# Nanobody substitutions against a nickel superoxide dismutase

The target is the nickel superoxide dismutase of Colwellia.

Target sequence: MLYNIIAKLDKKLHFPVVMAHCDIPCKIYDPINAQISALTIIRMVDLLNELKAKASLTLDDQAQFIRLVNQKESHGIKVKEEIGVIWGDYIKTTQLTLYPELHTLVHNIMLASSQAKQHISRESAQTLLQQVNRFAEIFWATKQVTTFTAICPYPPAEPVIYPNLQA

Starting nanobody, numbered sequentially along the chain: EVQLQESGGGLVQAGGSLRLSCAASGSSVSDNDFGWYRQAPGKQREVVAVIGAGGKIRYVDSVKGRFTISRDNAKNTVYLQMNSLKPEDTAVYYCNVDDTRYGGYEEWGKGTLVTVSS

All structures, and all gains, losses and neutral effects described here, are computed rather than measured.

## 1. Mutant D33E

D33E, in CDR1, is disfavored by the calculation. The binder's Asp33 rests against target Leu98, whereas the glutamate mutant yields no reliable model of the complex. The substitution keeps the negative charge and adds one methylene group, which suggests that side-chain length or geometry matters here.

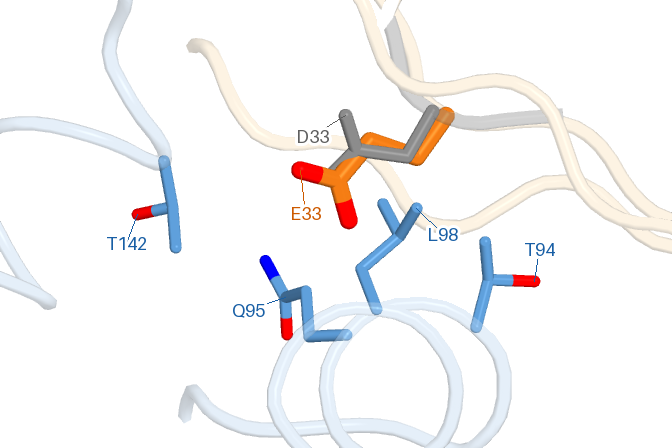
D33E near target Thr94, Gln95, Leu98 and Thr142, with the old side chain in gray, the new one in orange and target residues in blue. Dashes in these pictures mark polar contacts in a single prediction; only those that persist from model to model count as bonds in the text.

## 2. Mutant Y102V

Y102V, in CDR3, is essentially neutral. The binder's Tyr102 only grazes target Lys27 and Tyr29, and valine keeps a faint contact with Lys27. The aromatic ring therefore appears dispensable in this design, as does the backbone hydrogen bond from binder Arg101 to target Lys143, which the mutant loses. The working design remains the starting sequence.

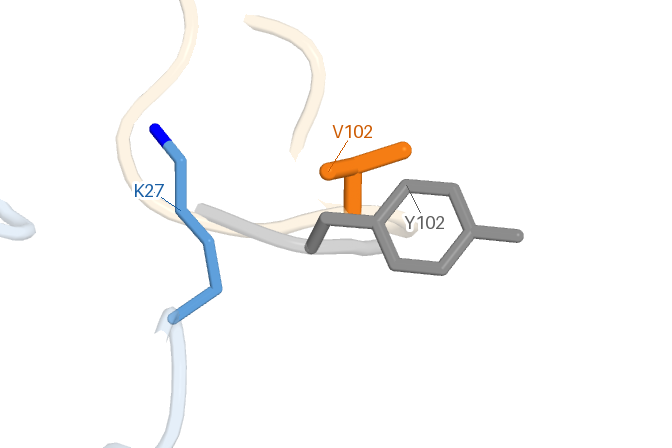
Y102V beside target Lys27.

## 3. Mutant G35Y/T100E/Y102K

The calculation strongly disfavors G35Y/T100E/Y102K. In the working design, Gly35 of CDR1 lies just within reach of target Thr94. In CDR3, Thr100 sits against target Thr142 and hydrogen-bonds through its backbone to target Lys143, while Tyr102 is peripheral.

The mutant cannot be placed on the target with confidence. A large ring at position 35 could crowd the interface, and the two new charges could disturb CDR3, but these effects cannot be separated.

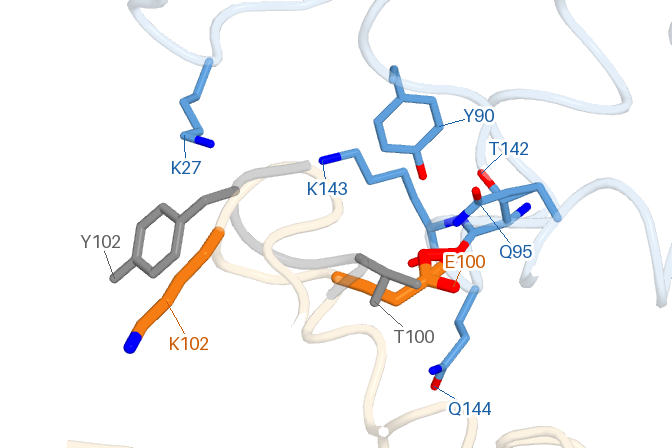
T100E and Y102K with target Lys27, Tyr90, Gln95, Thr142, Lys143 and Gln144.

## 4. Mutant G103Q

G103Q is disfavored. Gly103, in the binder's CDR3, makes only glancing contact with target Lys27, Tyr29 and Tyr90, and with glutamine the binding mode becomes uncertain. Glycine permits close approaches and backbone angles that other residues do not, and the loop may depend on either property.

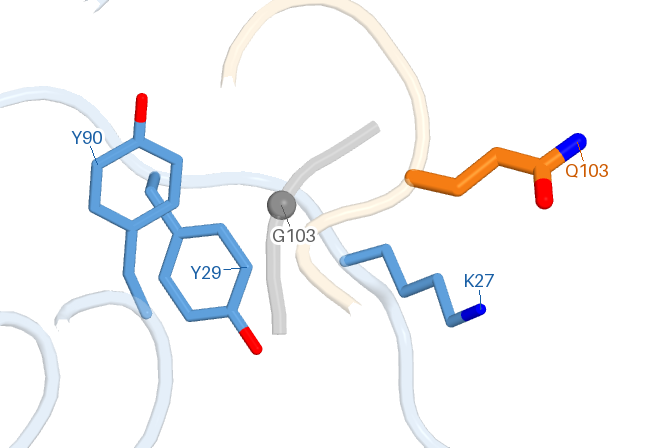
G103Q laid onto the earlier design's pose, near target Lys27, Tyr29 and Tyr90.

## 5. Mutant S30H

The calculation is indifferent to S30H, in CDR1. The backbone of binder Ser30 hydrogen-bonds to target Gln144, while histidine has no consistent contact with the target. Elsewhere, binder Tyr37 gains a hydrogen bond to target Thr97, and binder Thr100 no longer packs against target Thr142. These changes may offset one another, and the substitution is not retained.

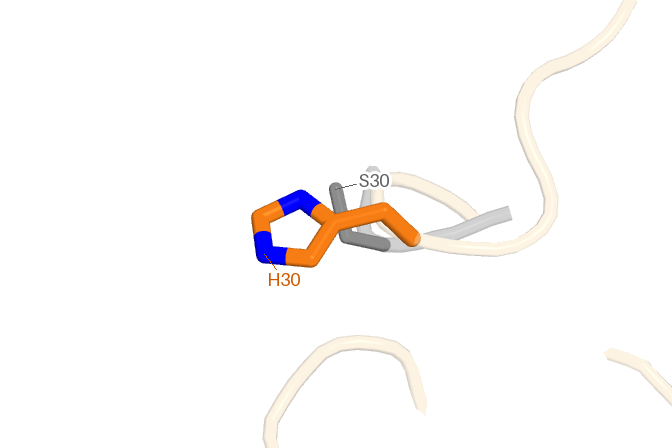
S30H, with no target residue close enough to be drawn.

## 6. Mutant G54L

G54L, in CDR2, is disfavored by the calculation. The binder's Gly54 lightly brushes target Gln144, and the leucine mutant has no well-defined placement. One possible reason is that a branched hydrocarbon cannot satisfy the polar groups on this part of the target.

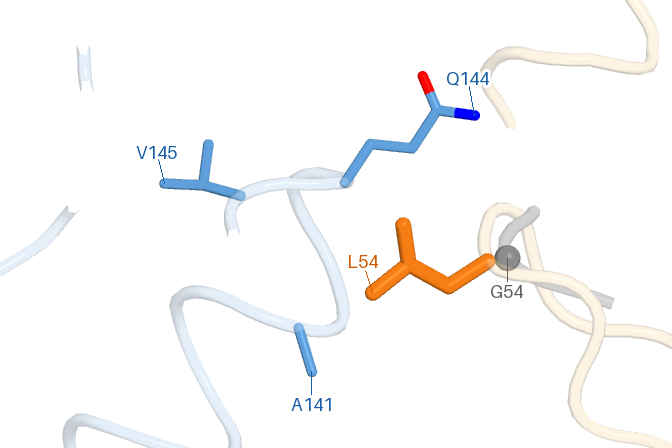
G54L near target Ala141, Gln144 and Val145.

## 7. Mutant D98Y/G104P/E106P

D98Y/G104P/E106P, all in CDR3, is strongly disfavored. The binder's Asp98 lies against target Lys92, Thr94 and Gln95 and hydrogen-bonds to the backbone of the last two. Binder Glu106 also packs against Lys92 and bonds to both the side chain and backbone of target Thr93. Binder Gly104 only skims the surface.

No dependable complex emerges for the mutant. It removes two carboxylates that engage the target's helix and adds two prolines that restrict the loop, and any of these changes could contribute.

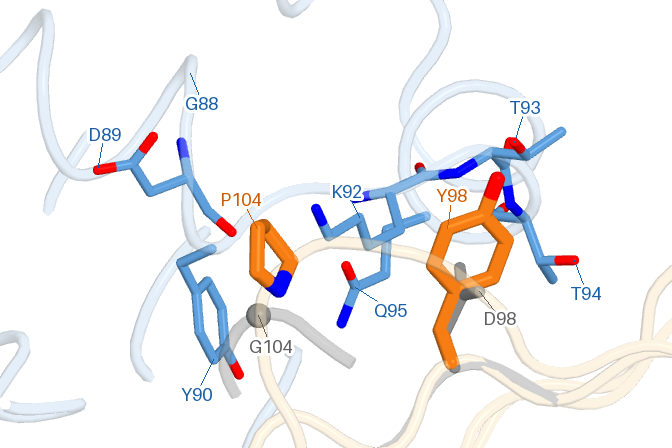
D98Y and G104P laid onto the earlier design's pose, near target Asp89, Tyr90, Lys92, Thr93, Thr94 and Gln95.

## 8. Mutant R58F

The calculation disfavors R58F, in CDR2. The binder's Arg58 lies along target Leu98 and Pro100 and hydrogen-bonds to the Leu98 backbone. With phenylalanine, the position of the nanobody is unresolved. The ring offers a nonpolar surface but no hydrogen-bond donor, so the loss may reflect a need for arginine's reach and guanidinium group.

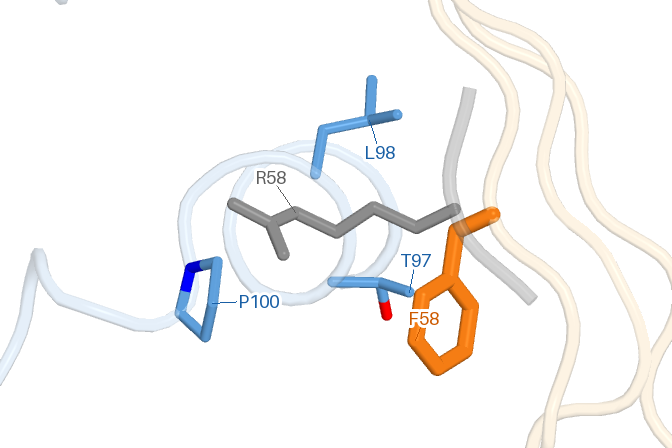
R58F beside target Thr97, Leu98 and Pro100.

## 9. Mutant I51F/G104L/Y105K

I51F/G104L/Y105K is disfavored. All three original residues make marginal contacts: Ile51 of CDR2 with target Leu98, Gly104 of CDR3 with target Tyr29, Asp89, Tyr90 and Lys92, and the binder's Tyr105 with Lys92. The mutant gives no trustworthy binding mode. Such faint contacts do not explain the result, which may instead involve loop shape or crowding.

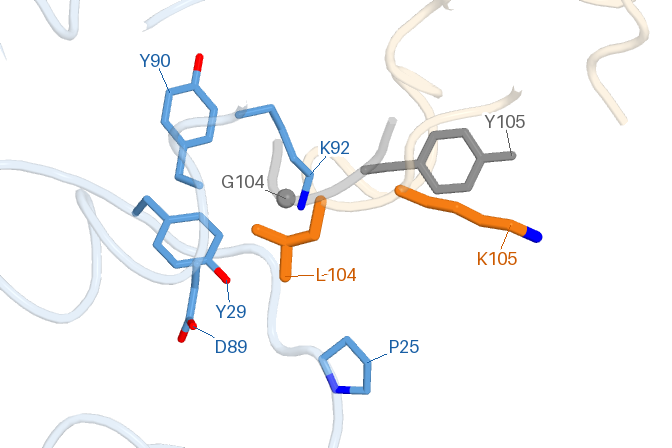
G104L and Y105K with target Pro25, Tyr29, Asp89, Tyr90 and Lys92.

## 10. Mutant G103T

G103T is also disfavored by the calculation. The light contact of binder Gly103 with target Lys27, Tyr29 and Tyr90 again gives way to an uncertain complex. Threonine is shorter than glutamine and differently shaped, so the shared outcome suggests that this CDR3 position is best left without a side chain.

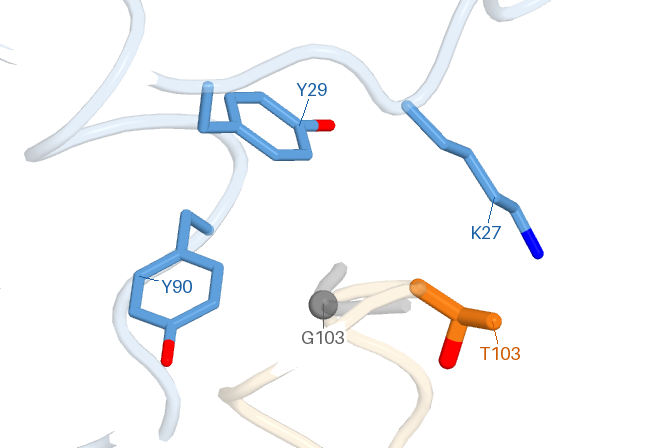
G103T laid onto the earlier design's pose, near target Lys27, Tyr29 and Tyr90.

## 11. Mutant R58K/Y102N/G103D

The calculation disfavors R58K/Y102N/G103D. Lysine preserves the charge of binder Arg58 but lacks its flat guanidinium group, which can donate several hydrogen bonds near the target's Leu98 backbone. The other two substitutions alter the stretch of CDR3 that passes target Lys27 and Tyr29.

The mutant is not reliably positioned. Because both single substitutions of binder Gly103 are already disfavored, this result does not establish whether lysine alone could serve at position 58.

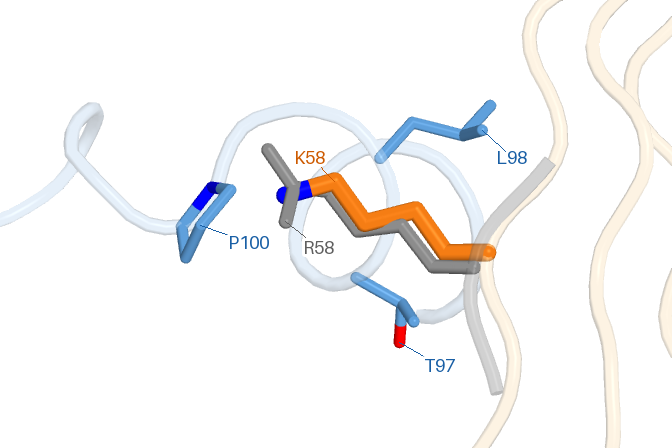
R58K beside target Thr97, Leu98 and Pro100.

## 12. Mutant G54N

G54N is favored by the calculation. Where the binder's glycine only brushes target Gln144, asparagine hydrogen-bonds to target Tyr99 and to the backbone of target Ala141. Binder Tyr37 also gains a hydrogen bond to target Thr97, while binder Lys56 loses its bond to the target's Leu98 backbone.

Asparagine and leucine are similar in size, so their opposite outcomes point to polarity: an amide can link these two segments of the target, and a hydrocarbon cannot. This mutant becomes the working design.

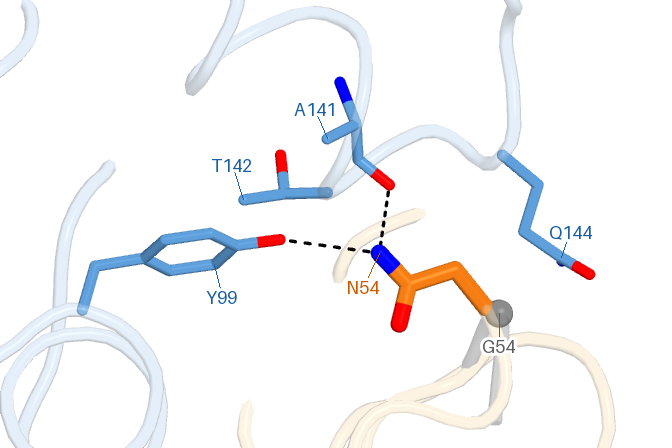
G54N with the old binder laid onto the new pose, near target Tyr99, Ala141, Thr142 and Gln144.

## 13. Mutant V50A

The calculation strongly favors V50A, in CDR2. The binder's Val50 presses against Thr94, Thr97 and Leu98 on one face of a target helix, and alanine keeps only the contacts with Thr97 and Leu98.

The gain thus comes with less contact at this position. A plausible inference is that branched valine is too bulky and a methyl group lets the helix settle more comfortably against the nanobody. V50A joins G54N in the working design.

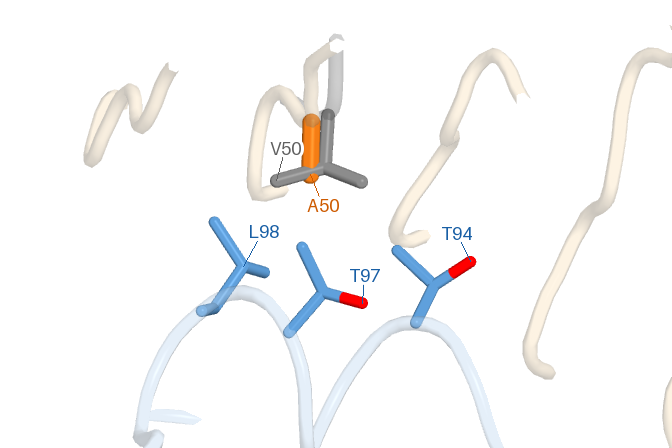
V50A against target Thr94, Thr97 and Leu98.

## 14. Mutant F34V

F34V, in CDR1, is neutral in the calculation. Phenylalanine and valine both make minimal contact with target Thr94. Nearby, binder Asp33 gains packing against target Thr94 and Gln95, and binder Ser30 recovers its backbone hydrogen bond to target Gln144. These additions bring no clear benefit, and the working design is unchanged.

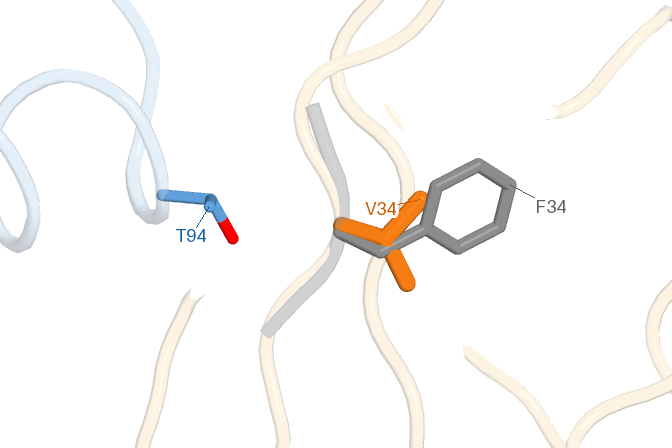
F34V near target Thr94.

## 15. Mutant K56R

K56R, in CDR2, is neither favored nor disfavored. The binder's Lys56 lies against target Leu98 and Tyr99. Arginine keeps both contacts and adds a hydrogen bond to the Leu98 backbone. Either long, basic side chain appears adequate, and the working design keeps lysine.

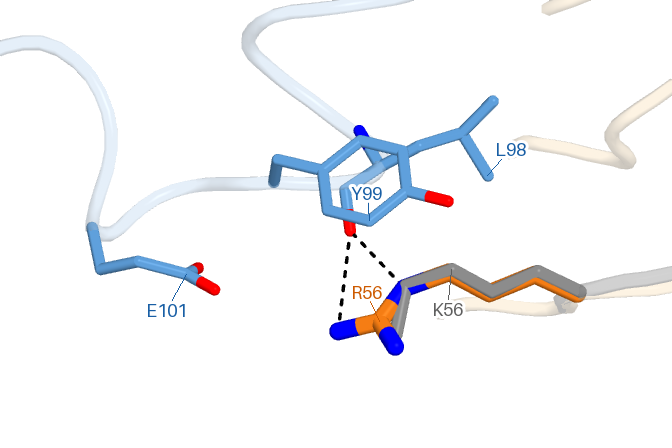
K56R beside target Leu98, Tyr99 and Glu101.

## 16. Mutant N32S/F34V/D98N

N32S/F34V/D98N is favored by the calculation. In CDR1, neither residue at position 32 has a stable target contact, and position 34 stays marginal. In CDR3, Asp98 packs against target Lys92, Thr94 and Gln95 and bonds to the backbone of target Thr93, Thr94 and Gln95. Its replacement, the uncharged Asn98, keeps the Lys92 contact and hydrogen-bonds to the Gln95 side chain.

Elsewhere, the binder's Ser30 backbone and Asp31 gain hydrogen bonds to target Gln144, and binder Asp33 gains packing against target Thr94. Binder Tyr102 loses the packing it has on target Lys27 in the working design, and binder Gly104 loses a backbone-to-backbone bond with target Asp89.

The gain may reflect a shift of contact from CDR3 toward CDR1. F34V alone is neutral and the other two substitutions are not tested singly, so none can be credited individually. All three are carried forward.

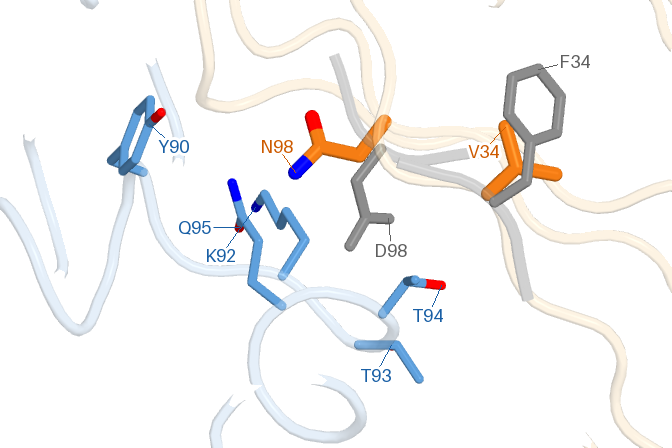
D98N and F34V with target Tyr90, Lys92, Thr93, Thr94 and Gln95.

## Final design and interface preferences

The best design overall is N32S/F34V/V50A/G54N/D98N. It is strongly favored over the starting nanobody, and its interface is predicted with confidence.

Final sequence: EVQLQESGGGLVQAGGSLRLSCAASGSSVSDSDVGWYRQAPGKQREVVAAIGANGKIRYVDSVKGRFTISRDNAKNTVYLQMNSLKPEDTAVYYCNVNDTRYGGYEEWGKGTLVTVSS

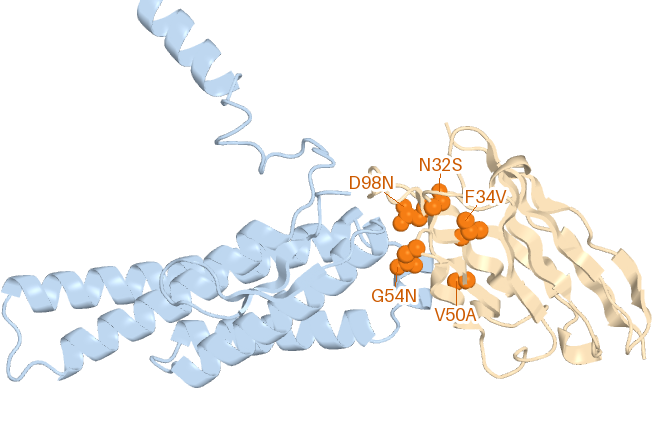
The final complex, with the target in pale blue, the binder in pale orange and the side chains that differ from the start as orange spheres.

The predictions favor a close, largely polar fit around the target helix from Thr93 to Leu98. On the binder, small Ala50 is preferred against this helix, with framework Tyr37, Val47 and Trp108 providing further packing. Binder Tyr37, Asn96, Asn98 and Glu106 supply hydrogen bonds to the helix's threonines and glutamine, and position 33 does better with aspartate than with glutamate.

Beside the helix, the predictions favor a polar amide at binder position 54, bridging target Tyr99 and Ala141. Binder position 56 accepts lysine or arginine, while arginine remains the best-supported choice at 58, where it reaches the target's Thr97 backbone and Pro100 in the final model. Binder Ser30, Asp31, Thr100 and Arg101 bond to target Thr142 through Gln144, largely through backbone atoms. Glycine is preferred at binder position 103, whose backbone bonds to target Lys27 in the final model.

The predictions argue against valine's bulk at binder position 50, leucine at 54, phenylalanine at 58 and an added side chain at 103. Combinations that place proline or leucine at binder Gly104 are also disfavored, although the individual cause is unresolved. Extra contacts alone do not reliably improve predicted binding, and the clearest single gains come from trimming one side chain and giving another suitable hydrogen-bond partners.